# Design review: an antibody Fv against a bacterial BolA-family transcriptional regulator

Target, the BolA-family protein: MAMQAQEIEDLIRAEFPNAKITITDLAGDGNHYAAEVIDESFKGKNRVQQQRAVYAALKGKMDGSNGELHALALTTKAPD

Starting Fv: VH: QVQLVQSGGGLVKPGGSLRLSCAASGFTDTDSAASWIRQAPGKGLEWVSDINGDGSRTEYADFVKGRLTISRDNVKNSMYLHMNSLRVEDTAVYYCARGYKDKLVWGQGTLVTVSA VL: EIVMTQSPGTLSLSPGETATLSCRASQMVSLAFVAWYQQRRGQAPRLLIYGNSYRKTDTPDRFRGSGSGTDFILTISRLEPEDFAVYYCQYVTSTSRTFGQGTKLEIK

Computed backbone of the complex, before any changes:
């Protein structure tokens, strides 16, 4: 079963309660997503550090062909 | 043999109501994201509405908010477009579209004609 | 309120040629992407490309999407007879999916 956009957002918000999270279903098929996560905790971190923290929040659901979430294009940044 | 079978169109007067149905056949899932898209005769495509897999999130084009409502029944593996306060400019073929594995499957289209 | 403008309105070419179809968004939205659809006469639309450049599994590799920001291109190389159809771009955001008005690709 493919992962729903709400489930992706819920996992991220559990680790980043105050983040601004935007999720786009790229194909309209519930299988291909882009996400943007904006959070204060990202201040002073580079893009790799920010993205690693977000992928950790997804709790391994992005792992290989056995993961529940097959494609996620991730953008992270600190608030302006 | 995966298909979406549409029904519920027809002729209605301005101000009238219709319910369009889109039933999935041959799908092995019940909870993929789905959409309504319409096309007026001789015109281009126009997005109407989206619904996520469990029905908890819906989105609408600005022009239809308040008059058209998307819903789904995952037990019946079906989705609907509830149409109220219909206008002549709502005359179009209405397509449902739904994800299935790595494909976006389309219904055959249902004609709605709004005319006095 | 985003308007997607496609150009040209009609493109007349022969099989074997390369078609270039343009699509422009009236304004830029964060985390927005373009999808491209094909519609043959009398048929439902078919999704070809999503996320600006990702082909669906059944989309031939002669279809290539590109662009960013507000300007997007669909390129169709080595045109086949079945490629002569109407093409729509769609600007996809988290809350909306706005179609352009379409480009008709017709056989010369």
């Amino acid at each position: 079963m493919a992962m729903q956009a709400q489930e992706i957002e819920d996992l991220i918000r559990a680790e980043f309660p105050n983040a601004k999270i935007t999720i786009t279903d790229l194909a309209g098929d519930g299988n291909h997503y882009a996400a943007e996560v904006i959070d204060e905790s990202f201040k002073g971190k580079n893009r790799v550090q920010q993205q690693r923290a977000v992928y950790a929040a997804l709790k391994g659901k992005m792992d290989g062909s056995n993961g529940e979430l097959h494609a996620l294009a991730l953008t992270t940044k600190a608030p302006d | 043999q995966v298909q979406l079978v549409q029904s519920g169109g027809g002729l209605v007067k301005p101000g009238g109501s219709l319910r369009l149905s889109c039933a999935a056949s041959g799908f092995t899932d019940t909870d993929s994201a789905a959409s309504w898209i319409r096309q007026a005769p001789g015109k281009g495509l126009e997005w109407v509405s989206d619904i996520n897999g469990d029905g908890s999130r819906t989105e609408y084009a600005d022009f239809v908010k308040g008059r058209l409502t998307i819903s789904r029944d995952n037990v019946k593996n079906s989705m609907y477009l509830h149409m109220n306060s219909l206008r002549v400019e709502d005359t179009a073929v209405y397509y449902c579209a739904r994800g299935y594995k790595d494909k976006l499957v389309w219904g055959q289209g249902t004609l709605v004609t709004v005319s006095a | 309120e985003i308007v997607m403008t496609q150009s040209p309105g009609t493109l007349s070419l022969s099989p074997g040629e390369t078609a270039t179809l343009s699509c422009r968004a009236s304004q830029m939205v964060s985390l927005a992407f373009v999808a491209w659809y094909q519609q043959r006469r009398g048929q439902a639309p078919r999704l070809l490309i999503y996320g600006n450049s990702y082909r669906k599994t059944d989309t031939p590799d002669r279809f290539r999407g590109s662009g960013s920001g507000t300007d997007f291109i669909l390129t169709i190389s080595r045109l086949e007879p079945e490629d002569f159809a109407v093409y729509y771009c769609q600007y996809v955001t988290s809350t909306s999916r706005t179609f352009g008005q379409g480009t008709k690709l017709e056989i010369k």

The site spans two target strands, Thr22 to Asp25 and Ala34 to Glu36, and the loop between them. The light chain covers most of this surface, while the heavy chain also reaches Gln4 and Glu9 near the N-terminus. Binder residues carry H: or L: and are numbered sequentially along each chain; target residues have no prefix.

Nothing here is measured: every structure and outcome is a computed prediction.

## 1. L:F33Y/V92T/T93R

L:Phe33 packs against Leu26 and Ala34. L:Val92 grazes Thr24 through Leu26, and L:Thr93 brushes Thr24. If tested, this variant is expected to come out far behind the baseline, the starting design.

No reliable pose emerges. Added polarity beside Leu26 may be costly, but the three mutations cannot be separated.

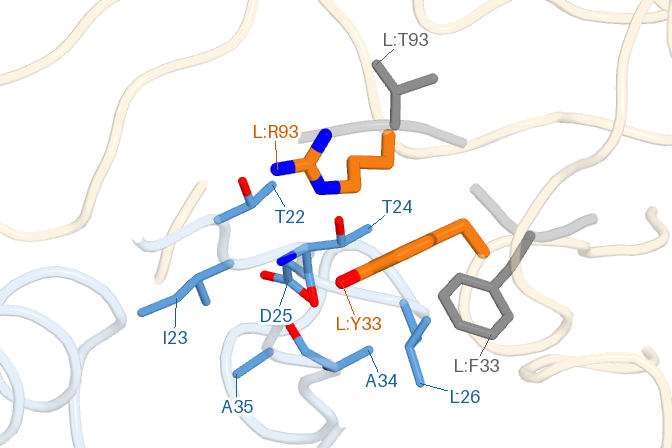
L:F33Y and L:T93R on the baseline pose near Thr24, Leu26 and Ala34, with old side chains gray, new ones orange and target residues blue. Here and below, any dashes link polar atoms that lie close in one sampled model; the text counts only contacts that most of the models share.

## 2. H:G99I and L:L31M

H:Gly99 lightly touches Gly28 and Asp29. L:Leu31 rests on Thr22, Ala34, Ala35 and Glu36, and its backbone hydrogen-bonds to Thr24. The pair makes predicted binding much weaker.

The complex is left uncertain. Isoleucine could crowd the target loop, or flexible methionine could fit the strands less well.

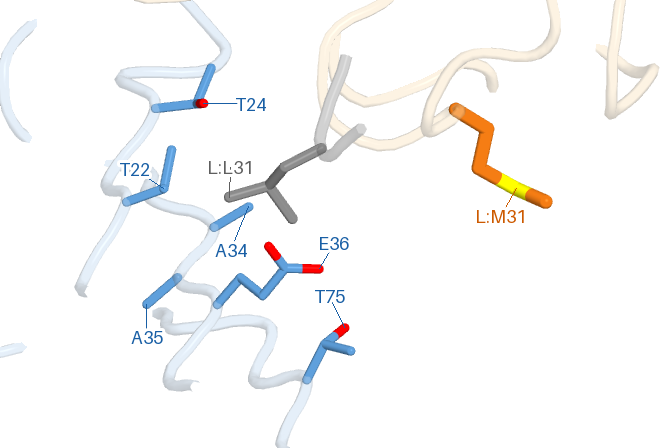
L:L31M on the baseline pose, facing Thr22 and Ala34 to Glu36.

## 3. L:L31N

This step changes only L:Leu31, which lies across both strands. With asparagine in place, the Fv is predicted to bind far more loosely.

There is no dependable pose. Asparagine is close to leucine in size, so the likely problem is a polar amide where nonpolar packing is needed.

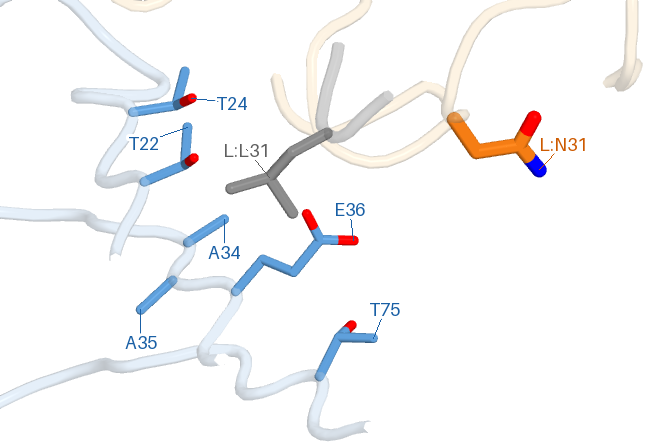
L:L31N on the baseline pose, beside Thr22, Thr24 and Ala34.

## 4. L:S94A

L:Ser94 hydrogen-bonds to Thr24 through its backbone. The mutation is computed to be about neutral for binding.

Alanine keeps that bond, suggesting that the serine hydroxyl adds little. The baseline retains serine.

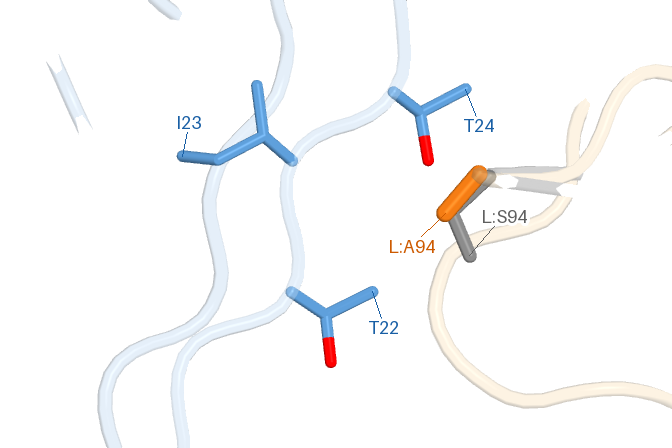
L:S94A beside Thr22, Ile23 and Thr24.

## 5. L:F33K/G51K/V92S

All three original residues meet Leu26: L:Phe33 packs on it and Ala34, while L:Gly51 and L:Val92 only skim it. The variant's predicted binding is much weaker than the baseline's.

The Fv cannot be placed with confidence. Surrounding a leucine with two charges and a hydroxyl plausibly spoils a hydrophobic contact, though no single mutation can be blamed.

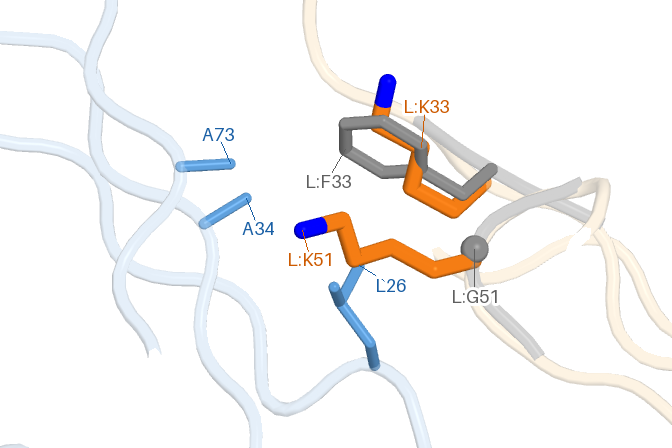
L:F33K and L:G51K on the baseline pose, near Leu26, Ala34 and Ala73.

## 6. H:L104Y and L:F33H/S94L

H:Leu104 brushes Ala27 and Gly28, L:Phe33 covers Leu26 and Ala34, and the L:Ser94 backbone bonds to Thr24. The predicted verdict on binding: sharply worsened.

No trustworthy pose results. Every replacement of L:Phe33 so far is more polar and accompanies a large loss, but added bulk at the other two positions could also be responsible.

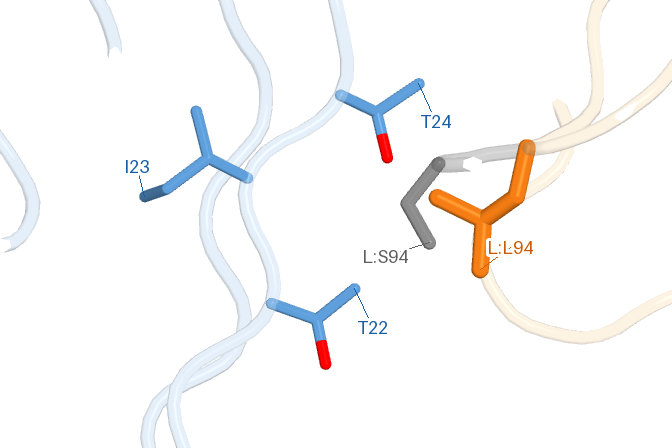
L:S94L next to Thr22, Ile23 and Thr24.

## 7. L:L31R

Arginine replaces the leucine that packs on Thr22 and Ala34 to Glu36. In a test, it is expected to finish well behind the baseline.

The pose becomes unreliable. Although Glu36 offers an opposite charge, this position seems to need a hydrophobic side chain, consistent with step 3.

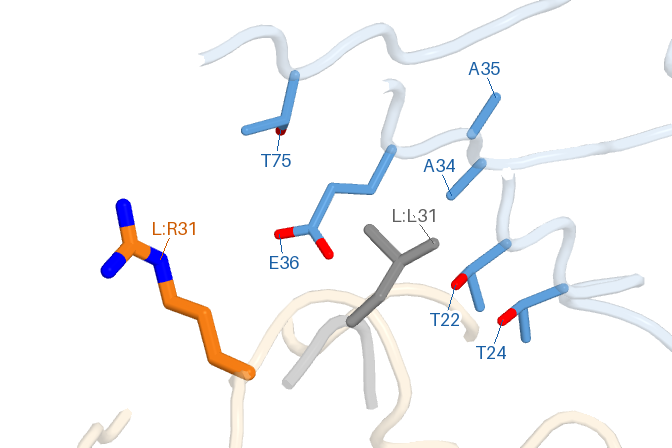
L:L31R on the baseline pose, near Thr22, Ala34 and Glu36.

## 8. L:S30D/R97S

L:Ser30 hydrogen-bonds to Glu36, and L:Arg97 to the backbone of Asp25. Together the mutations greatly weaken modelled binding.

No clear binding mode remains. Aspartate may repel Glu36, and serine is probably too short to replace arginine's bond; either could account for the loss.

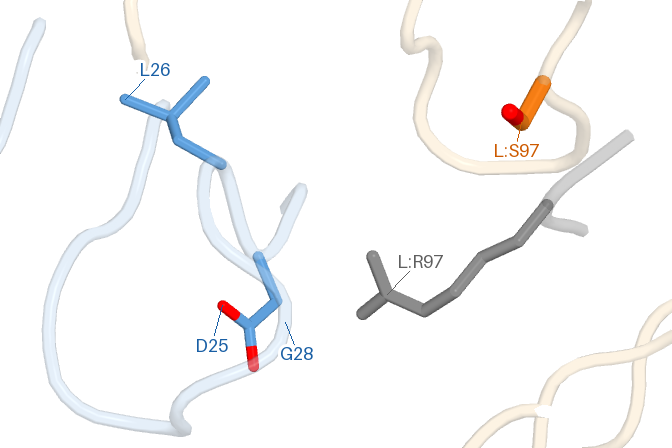
L:R97S near Asp25, Leu26 and Gly28.

## 9. H:D102G and L:K56Y

H:Asp102 has no steady target contact, while L:Lys56 forms a salt bridge with Asp29. With both changed, the Fv is predicted to bind more tightly, and this variant becomes the baseline.

L:Tyr56 hydrogen-bonds to Asp29 and packs against it, Ala27 and His32. H:Gly102 grazes Asp29, Asn31 and His32. Broader ring packing may help, as may removing an acid near Asp29; the credit cannot be divided.

The gain comes despite losing the salt bridge from H:Arg57 to Glu9 and the backbone hydrogen bonds from H:Lys101 to Asn31 and L:Leu31 to Thr24.

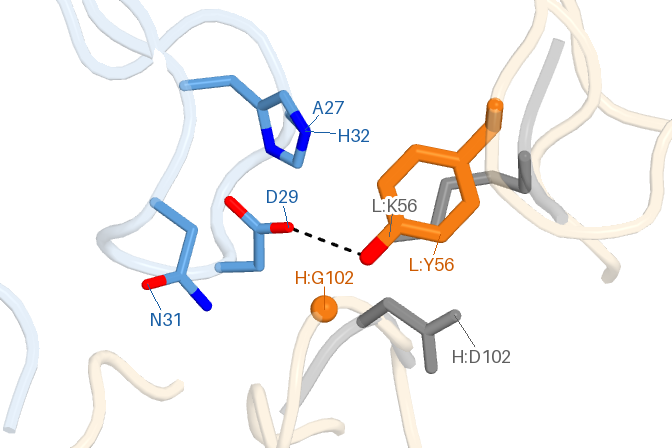
L:K56Y and H:D102G around Ala27, Asp29, Asn31 and His32.

## 10. L:L31F

In the new baseline, L:Leu31 packs only on Thr22 and Glu36. Phenylalanine is predicted to be favorable for binding, and it is carried forward.

The ring keeps those contacts, regains Ala34 and Ala35, and reaches Thr75. A broad, nonpolar side chain probably covers this sheet surface better than leucine, without the polarity of asparagine or arginine.

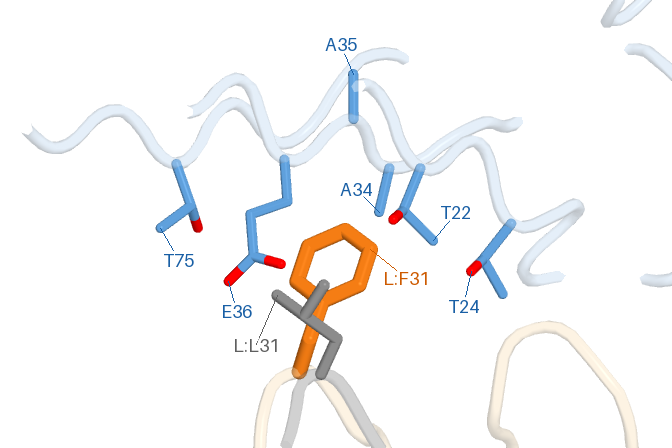
L:L31F against Thr22, Ala34, Ala35, Glu36 and Thr75.

## 11. H:L104H

H:Leu104 now packs on Asp29. The histidine variant's computed binding is on par with the baseline's.

Histidine preserves that packing and adds a hydrogen bond to the Ala27 backbone. The bond may only repay the cost of taking a polar group out of water. Leucine stays.

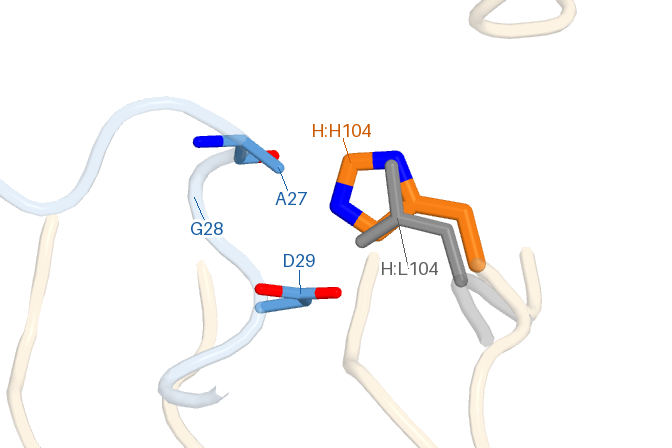
H:L104H beside Ala27, Gly28 and Asp29.

## 12. H:G53K

H:Gly53 makes a backbone hydrogen bond to Gln4. The predicted verdict on binding: essentially steady.

Lysine instead packs on Gln4 and hydrogen-bonds to the Ala2 backbone, apparently an even trade. The baseline keeps glycine.

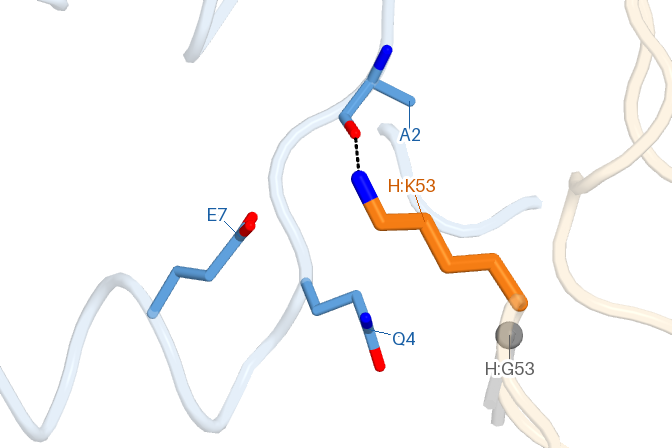
H:G53K near Ala2, Gln4 and Glu7.

## 13. L:Y50H/Y56L/V92T

L:Tyr50 packs on Leu26 and His32. L:Tyr56 covers Ala27, Asp29 and His32 and hydrogen-bonds to Asp29, while L:Val92 skims Thr24 through Leu26. If tested, the variant is expected to trail the baseline badly.

The prediction settles on no firm pose. Losing both tyrosines probably strips packing from the loop, and leucine cannot hydrogen-bond through its side chain. L:V92T, also present in step 1, may contribute.

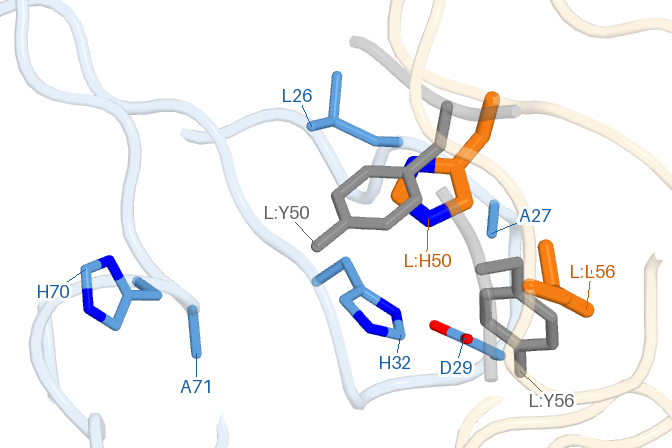
L:Y50H and L:Y56L on the baseline pose, around Leu26, Ala27, Asp29 and His32.

## 14. L:S30K

L:Ser30 by now makes only slight contact with Glu36. The mutation leaves predicted binding about the same.

Lysine finds no lasting contact and probably stays in solvent, so a nearby opposite charge does not guarantee a salt bridge. Serine is retained.

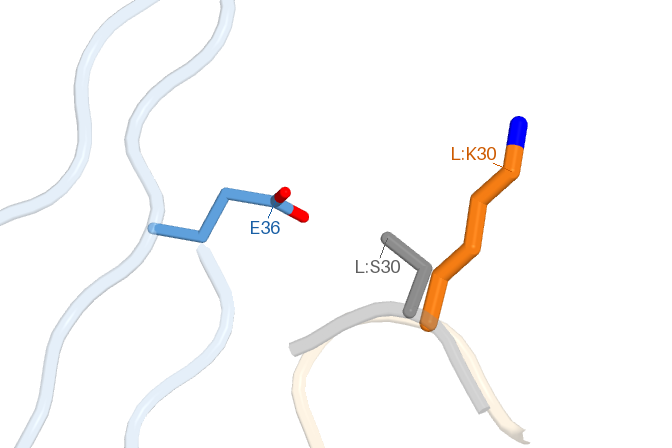
L:S30K near Glu36.

## 15. H:D31L and L:F31M

H:Asp31 hydrogen-bonds to Gln4 through its backbone, and L:Phe31 spans Thr22, Ala34 to Glu36, and Thr75. With both replaced, the Fv is modelled to bind much more loosely.

No convincing pose is found. As in step 2, methionine at L:31 accompanies a large loss, hinting that hydrophobicity without the right shape is insufficient. Both times, however, a heavy-chain mutation could be the cause.

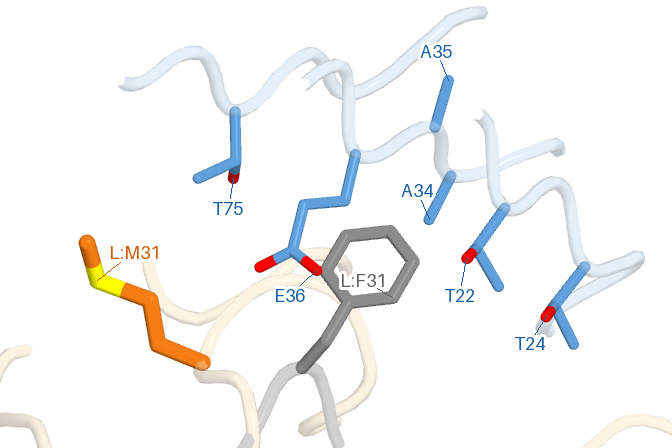
L:F31M on the baseline pose, facing Thr22, Ala34 to Glu36, and Thr75.

## 16. H:S32G/N52G/D54T

H:Ser32 has no stable target contact, and H:Asn52 and H:Asp54 only brush Gln4. The combination is predicted to be favorable for binding and becomes the baseline.

H:Thr54 packs on Gln4, while neither glycine steadily touches the target. Threonine's methyl group may improve the fit, and the glycines may let the loops adjust, but their separate effects are unknown.

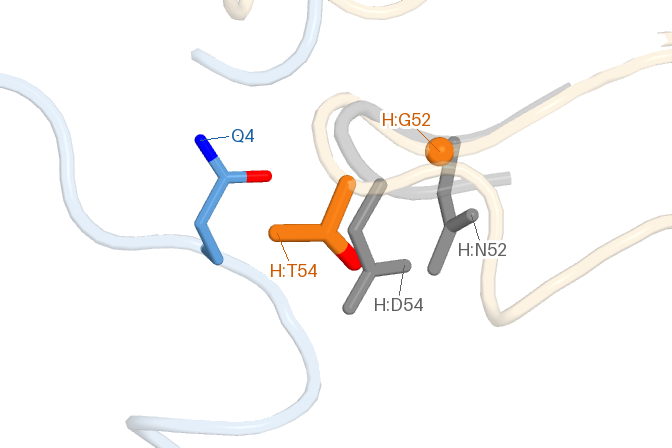
H:D54T and H:N52G near Gln4.

## The resulting design

The best design combines H:S32G/N52G/D54T/D102G with L:L31F/K56Y: VH: QVQLVQSGGGLVKPGGSLRLSCAASGFTDTDGAASWIRQAPGKGLEWVSDIGGTGSRTEYADFVKGRLTISRDNVKNSMYLHMNSLRVEDTAVYYCARGYKGKLVWGQGTLVTVSA VL: EIVMTQSPGTLSLSPGETATLSCRASQMVSFAFVAWYQQRRGQAPRLLIYGNSYRYTDTPDRFRGSGSGTDFILTISRLEPEDFAVYYCQYVTSTSRTFGQGTKLEIK

Its predicted binding is far better than the starting Fv's, with a confidently modelled interface. H:Arg57 again forms its salt bridge with Glu9, and also packs on Ala5 and hydrogen-bonds to Gln6.

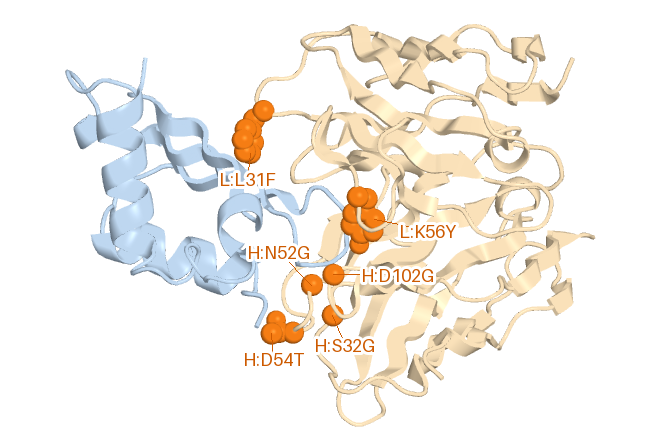
The whole final complex, with the target pale blue, the Fv pale orange and side chains that differ from the start as orange spheres.

## What the target wants

The predictions favor aromatic light-chain residues over the strands and loop. The clearest case is phenylalanine at L:31, covering Thr22, Ala34 to Glu36, and Thr75. They also favor keeping L:Phe33 on Leu26 and Ala34, L:Tyr50 and L:Tyr56 against the loop, and L:Arg97 bonded to the Asp25 backbone, although these positions are only ever changed in combination.

On the heavy chain, the favored arrangement has glycine at H:32, H:52 and H:102, threonine at H:54 against Gln4, and arginine at H:57 facing Glu9.

The predictions argue against asparagine or arginine at L:31 and, less conclusively, against methionine there, polar replacements around Leu26, and an acid at L:30 beside Glu36. Alanine at L:94, lysine at L:30 or H:53, and histidine at H:104 are tolerated, but bring no expected gain in binding.